The starting design was a 67-residue minibinder with three helices and an extended N-terminal loop, set against an N-acetyltransferase domain-containing protein. All structures and binding changes described here were computed rather than measured.

Target sequence: MPESVIRPARPNEYDAIARLWMESWCSTGLETPSDKLLELLQERVPREVAGGWSLYVADDDGRLAAMLAINLPRLYLDQLMIAPAYQGRSLGRRLLAFTHELLPDEVWLRCAEGNEKAWRWYEREGFVLEKKEADPLHGRIMKYYRWKRESHDTR

Starting binder sequence: GAFFSNDPFSPEFIASLLSDALGGRRRLSDDVIEILVDLYKRSRKNLDKLSPTLRRLMAEFVDRVSR

Modelled complex:
């Protein structure tokens, strides 16, 4: 297959990105897809971009294969979602490599404890669990992970 | 499905949405209102862990829509 292109999202894509986000999140079994959830995510995407998200897509010849949302000042990987038809370790690794180009020294993320496939993958990719705690807003147990590039000896 | 996701309910997003709704800058559908009311109920045991701003906005919003 021709490789998708990782590029900045365009504002006219935000509604499609929200749908990709809902479908990918709901495929975990942690949430049921609904028009309610879609509407909430459609509100969230533009607000998060205005609030500091650097938002990217993986574009496969006009089809959105993935979304990647990073808060660069916070060193925070907020969302990495791959559409079901595009799931495979090569696109996820490409998105993570792209993230490391933007955040070469350190990046952290949160992952729902129930999303076992995801946090096992992050561990295989070098992320280290720092803590688990219930989110005070929604109550779900979240695992907090950090990746750090190996340090040189200080001299 | 995605393997690499956060939850859709970030505190900053929720505060922004509530602020706009209470300020008249955004009209929310009944469906979104239902989600936000449910979120408030789920957060009640942990209100002291939310920011003072978010806690105030959630309480004011639920009071308004319960009338």
């Amino acid at each position: 297959m021709p490789e998708s292109v990782i590029r900045p999202a365009r504002p006219n894509e935000y509604d499609a990105i929200a749908r990709l986000w809902m479908e990918s999140w709901c495929s975990t079994g942690l949430e049921t897809p609904s028009d309610k959830l879609l509407e909430l995510l459609q509100e969230r995407v533009p607000r998060e971009v205005a609030g500091g998200w650097s938002l990217y897509v993986a574009d496969d010849d006009g089809r959105l294969a993935a979304m990647l949302a990073i808060n660069l000042p916070r060193l925070y990987l907020d969302q990495l979602m791959i559409a079901p038809a595009y799931q495979g370790r090569s696109l996820g690794r490409r998105l993570l490599a792209f993230t490391h180009e933007l955040l070469p020294d350190e990046v952290w993320l949160r992952c729902a404890e129930g999303n076992e496939k995801a946090w096992r993958w992050y561990e295989r990719e070098g992320f280290v669990l720092e803590k688990k705690e219930a989110d005070p807003l929604h109550g779900r147990i979240m695992k907090y992970y950090r990746w750090k590039r190996e340090s040189h000896d200080t001299r | 499905g995605a393997f690499f996701s956060n939850d859709p309910f970030s505190p900053e997003f929720i505060a922004s949405l509530l602020s706009d709704a209470l300020g008249g800058r955004r009209r929310l559908s009944d469906d979104v209102i239902e989600i936000l009311v449910d979120l408030y109920k789920r957060s009640r045991k942990n209100l002291d862990k939310l920011s003072p701003t978010l806690r105030r906005l959630m309480a004011e919003f639920v009071d308004r829509v319960s009338r």

The binder's loop reached the target's strands around Asp78 and Leu80. Its first two helices lay against the target helix running from Asp35 to Glu48, and side chains from all three gathered around the target's loop at Pro136 to His138.

The first candidate, with asparagine in place of Leu39 in the binder's second helix, was predicted to bind far worse. The leucine had packed against the target's Leu137 and His138, and without it no reliable complex emerged. A polar amide was presumably a poor substitute for that hydrophobic contact.

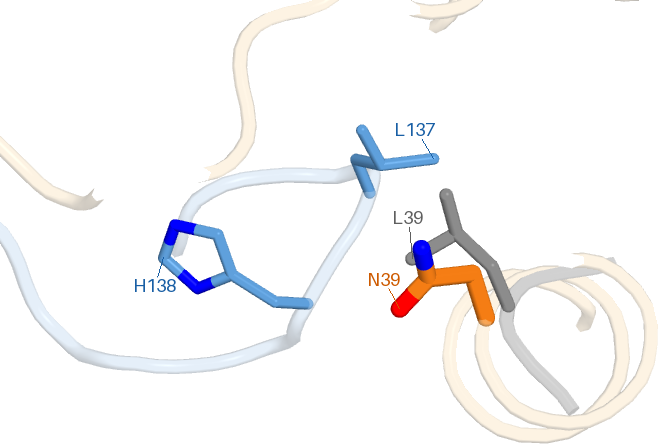
Asparagine (orange) in place of Leu39 (gray), with the target's Leu137 and His138 (blue). The close-ups each come from a single predicted structure, whose polar contacts are dashed; the text follows the consensus of the predictions, so the two can differ.

Leucine in place of Met58, in the third helix, had no appreciable predicted effect. Methionine had rested on the target's Leu137, which leucine only grazed, suggesting that close contact from this position mattered little.

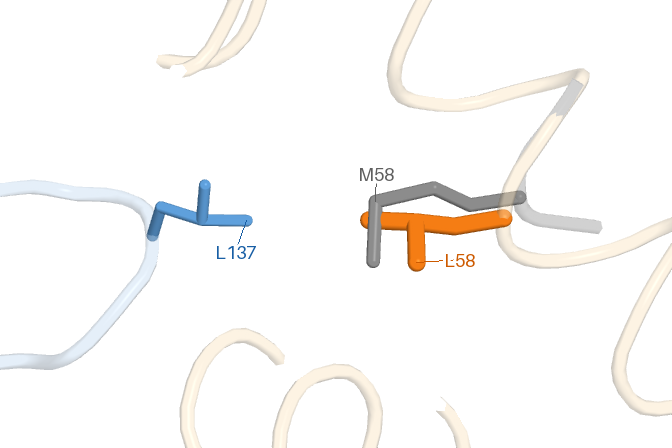
Leucine in place of Met58, beside the target's Leu137.

For lysine in place of Asp31, in the second helix, the predicted outcome was a large gain of affinity. Aspartate had touched the target's Lys36 but sat near the like-charged Glu39. Lysine lay against both and formed a salt bridge with the target's Asp35, so the charge reversal plausibly turned repulsion into attraction, although contacts in the binder's N-terminal loop also shifted. This candidate became the current lead.

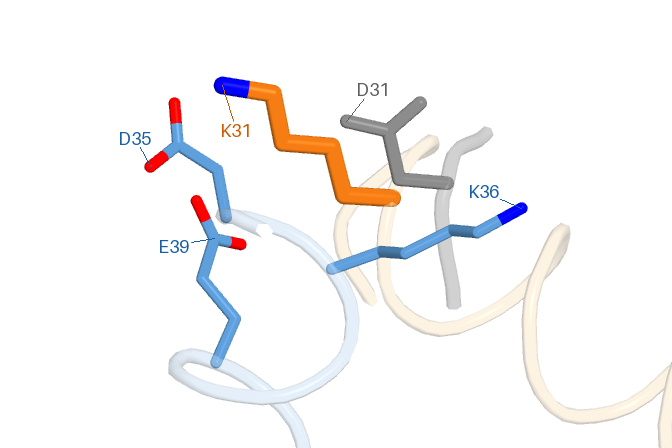
Lysine in place of Asp31, with the target's Asp35, Lys36 and Glu39.

The model suggested that histidine in place of Asp20, in the first helix, left affinity far lower than before. Aspartate had formed a salt bridge with the target's Arg47, which a largely neutral histidine would be unlikely to replace. The candidate could not be placed with confidence.

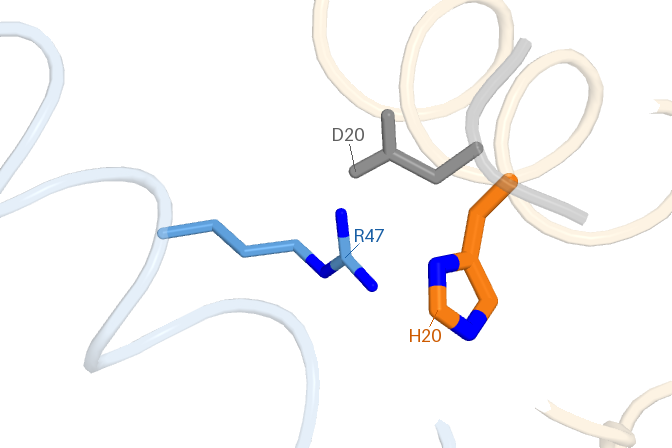
Histidine in place of Asp20, near the target's Arg47.

The candidate with methionine in place of Lys31 was expected to bind far worse than the current lead. Methionine still touched the target's Asp35 and Lys36, but lost the salt bridge to Asp35 and the contact with Glu39. Because the two side chains are similar in length, the comparison pointed to positive charge as the source of lysine's advantage.

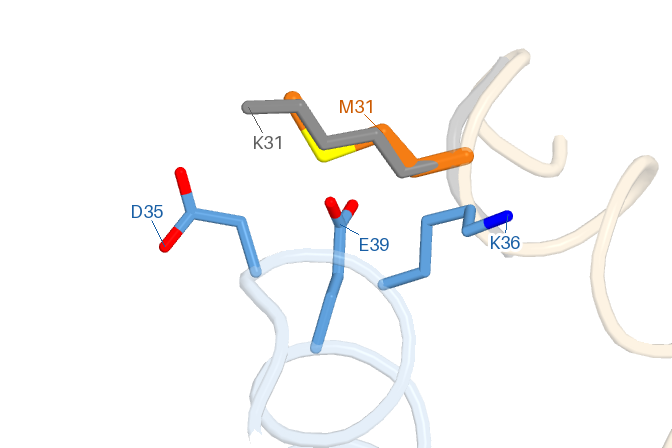
Methionine in place of Lys31, with the target's Asp35, Lys36 and Glu39.

Phenylalanine in place of Asn6, in the N-terminal loop, was predicted to be unfavorable. In the current lead, asparagine hydrogen-bonded to the target's Tyr76, Asp78 and Arg110. The ring only brushed this area, and the binder's adjacent Ser5 also lost its bonds to the target backbone. The site appeared to need a hydrogen-bonding group more than hydrophobic bulk.

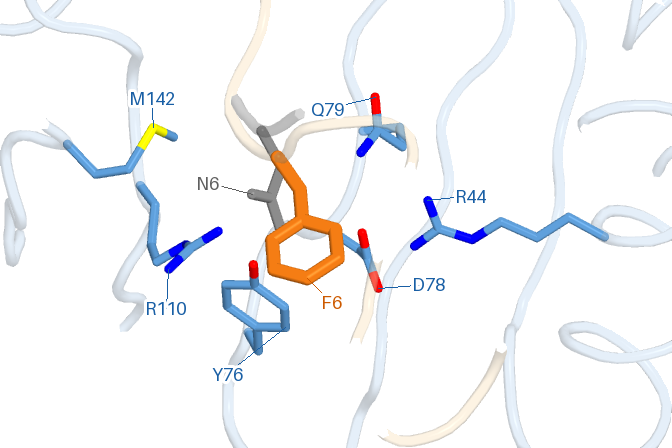
Phenylalanine in place of Asn6, with the target's Tyr76, Asp78, Gln79 and Arg110.

With glycine in place of Asp7, in the same loop, the prediction was a gain of affinity. Aspartate had contacted the target's Trp25 and His138 and paired with Arg140. Glycine gave these up, but its backbone hydrogen-bonded to the target's Arg44 and Gln79, and the binder's Pro8 reached the target's Leu41. Removing the side chain may have let the loop settle more closely. The mutation was carried forward with Lys31 in the current lead.

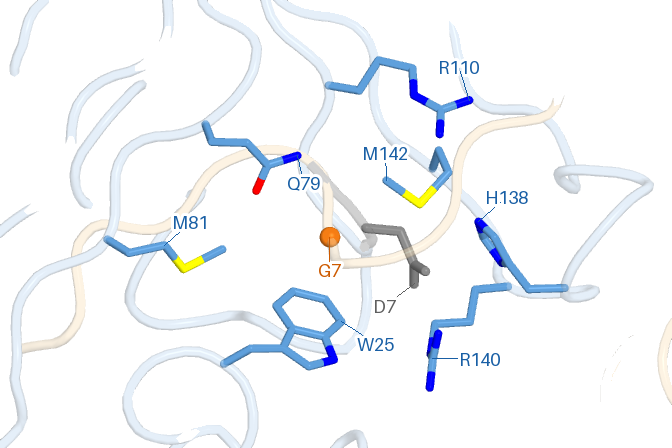
Glycine in place of Asp7, with the target's Trp25, Gln79, His138 and Arg140.

According to the model, isoleucine in place of the neighboring Pro8 lowered affinity sharply. Isoleucine retained proline's contacts with the target's Trp25, Leu37, Leu41 and Arg44, and added Glu31. However, the binder's Asn6 lost a hydrogen bond to the target's Arg110, and Gly7 its bond to Arg44. Proline's rigid ring may have held the loop in shape for its neighbors.

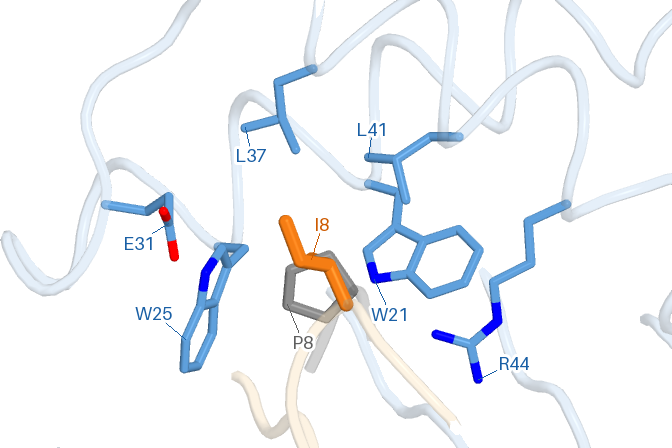
Isoleucine in place of Pro8, with the target's Trp25, Glu31, Leu37, Leu41 and Arg44.

The candidate with alanine in place of Ile35, in the second helix, was predicted to bind about as well as the current lead. Isoleucine had packed against the target's Lys36, Leu37 and Leu40, and alanine lost only Leu37 from this set. A large side chain seemed unnecessary here, and Ile35 was retained.

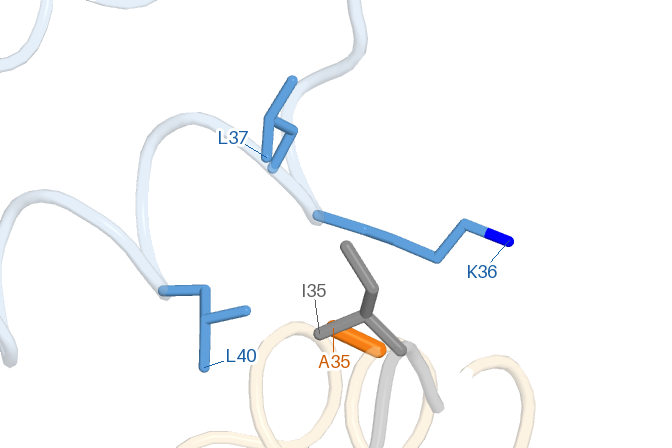
Alanine in place of Ile35, with the target's Lys36, Leu37 and Leu40.

Glutamate in place of Leu17, in the first helix, was strongly unfavorable in the prediction. Leucine had lain against the target's Glu43 and Arg47, and the variant had no well-defined binding mode. Although glutamate might have paired with the arginine, lost nonpolar packing and repulsion from Glu43 could have outweighed that opportunity.

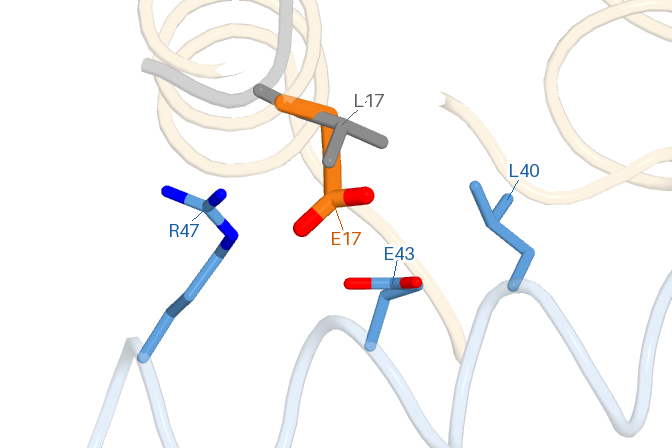
Glutamate in place of Leu17, overlaid on the current lead's pose, with the target's Leu40, Glu43 and Arg47.

For alanine in place of Leu39, the computed outcome was a large loss of affinity. Alanine scarcely reached the target's Leu137, on which leucine had rested, and several contacts of the binder's N-terminal loop disappeared. Together with the asparagine result, this implied a need for both size and hydrophobicity at this position.

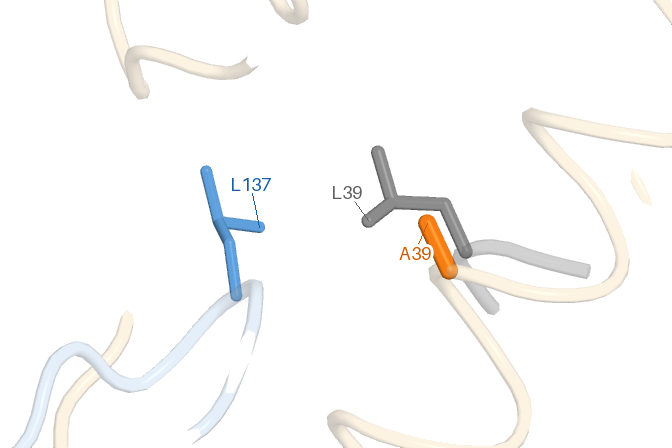
Alanine in place of Leu39, beside the target's Leu137.

The model indicated that threonine in place of Ile35 left affinity much lower than before. Threonine kept contact with the target's Leu40 but lost Lys36 and Leu37. Since the smaller alanine had been tolerated, reduced bulk was an unlikely cause. A hydroxyl beside the target's leucines, or threonine's weaker preference for helices, may have been responsible.

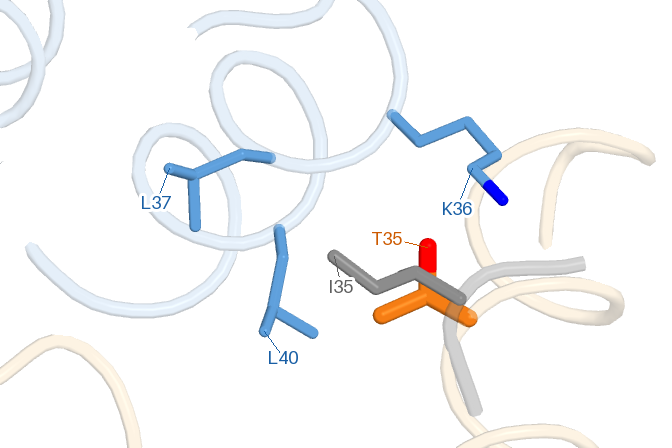
Threonine in place of Ile35, with the target's Lys36, Leu37 and Leu40.

With glutamate in place of Leu50, in the loop after the second helix, predicted binding was about the same. Leucine had touched the target's Pro136 and Leu137, whereas glutamate touched only Pro136. The position may have been peripheral enough for a charge to remain in solvent.

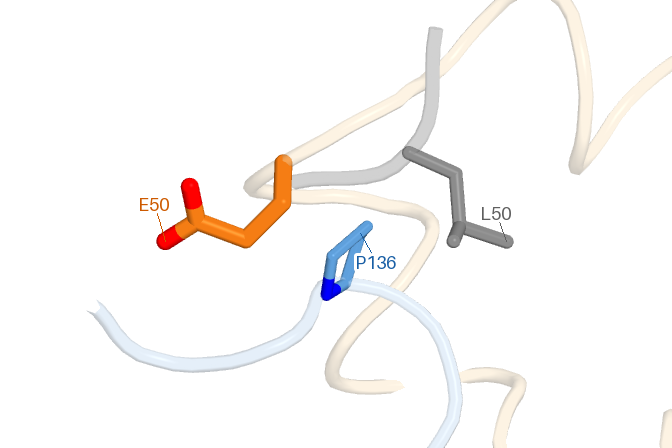
Glutamate in place of Leu50, with the earlier binder overlaid on the new pose, beside the target's Pro136.

Lysine in place of Phe13, in the first helix, was predicted to be highly unfavorable. The ring had spanned the target's Leu40, Glu43, Arg44 and Arg47, and the lysine variant yielded no dependable arrangement. The mutation likely removed a broad packing surface while bringing positive charge toward the arginines.

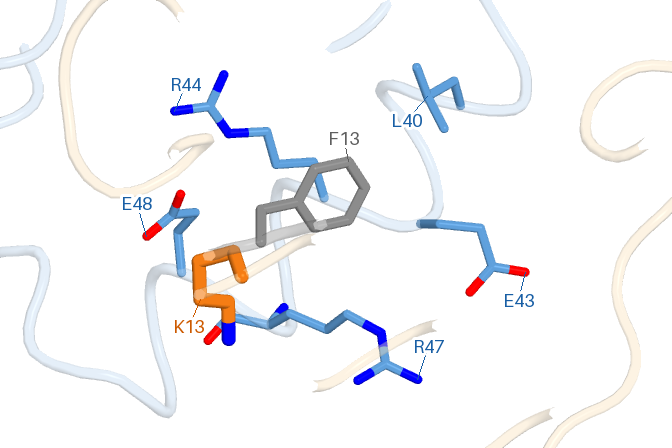
Lysine in place of Phe13, overlaid on the current lead's pose, with the target's Leu40, Glu43, Arg44 and Arg47.

For arginine in place of Ala2, near the N-terminus, the prediction was essentially no change in affinity. Alanine had rested against the target's Gln87, while arginine only skimmed Lys117 and Ala118. Neither appeared to contribute much.

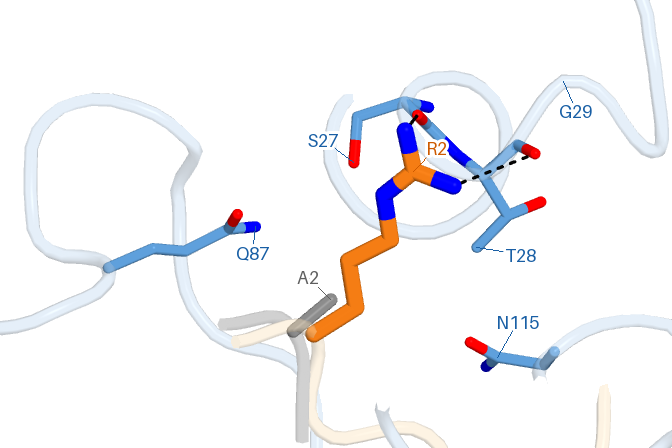
Arginine in place of Ala2, with the target's Ser27, Thr28, Gln87 and Asn115.

The model suggested that serine in place of Gly1 left affinity about where it was. Both residues made only glancing contact with the target's Gln87 and Gly88, as did glycine with Lys117, consistent with a loosely held chain end.

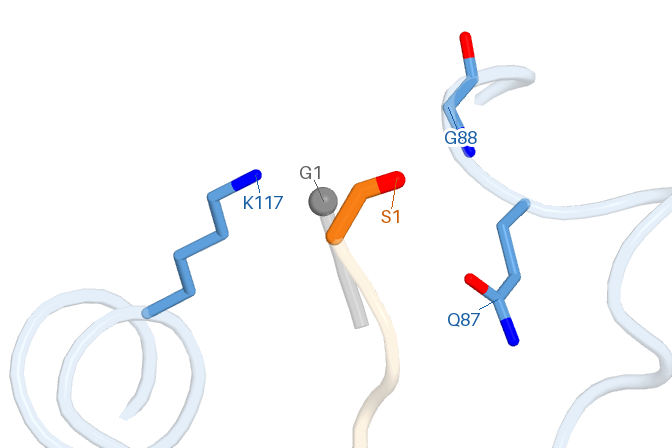
Serine in place of Gly1, with the target's Gln87, Gly88 and Lys117.

The candidate with leucine in place of Ser43, in the second helix, was predicted to bind worse than the current lead. Both side chains contacted the target's Leu137, so the local contacts did not explain the result. Elsewhere, the binder's Gly7 lost its hydrogen bond to the target's Gln79, and the binder's Arg42 its salt bridge to the target's Glu31, perhaps because the larger side chain shifted the fit.

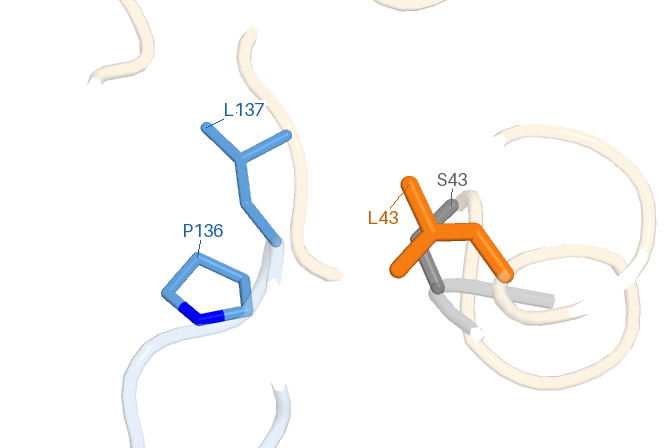
Leucine in place of Ser43, with the target's Pro136 and Leu137.

The best design overall carried lysine in place of Asp31 and glycine in place of Asp7. It had a confidently modelled interface and was predicted to bind far better than the starting design.

Final binder sequence: GAFFSNGPFSPEFIASLLSDALGGRRRLSDKVIEILVDLYKRSRKNLDKLSPTLRRLMAEFVDRVSR

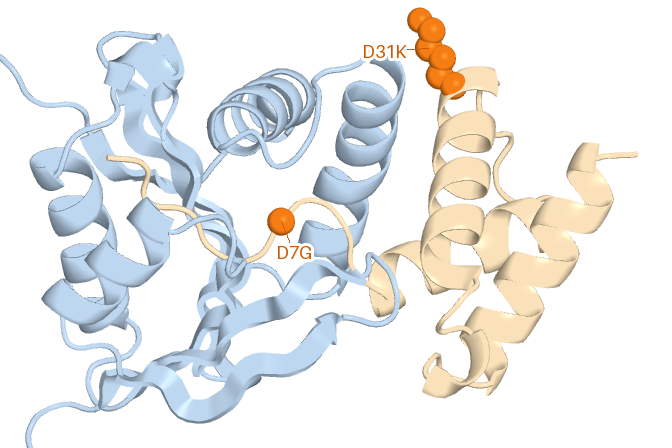
The final complex, with the target in pale blue, the binder in pale orange and the mutated side chains as orange spheres.

In the binder's N-terminal loop, the predictions favored a hydrogen-bonding Asn6 facing the target's Tyr76, Asp78 and Arg110, followed by Gly7 and a rigid Pro8. Along the target helix, they favored an aromatic Phe13 and a nonpolar Leu17, with a negative charge at binder position 20 for the target's Arg47 and a positive charge at position 31 for its Asp35 and Glu39. Against the target's Leu137, they favored a full-sized hydrophobic side chain at position 39 and the small serine at 43. Binder position 35 accepted either nonpolar residue tested, and positions 1, 2, 50 and 58 each tolerated the one substitution tried.

The predictions argued against bulky hydrophobic replacements at binder positions 6, 8 and 43, a return to aspartate at 7, charged residues at 13 and 17, threonine at 35, a small or polar residue at 39, and loss of the complementary charges at 20 and 31.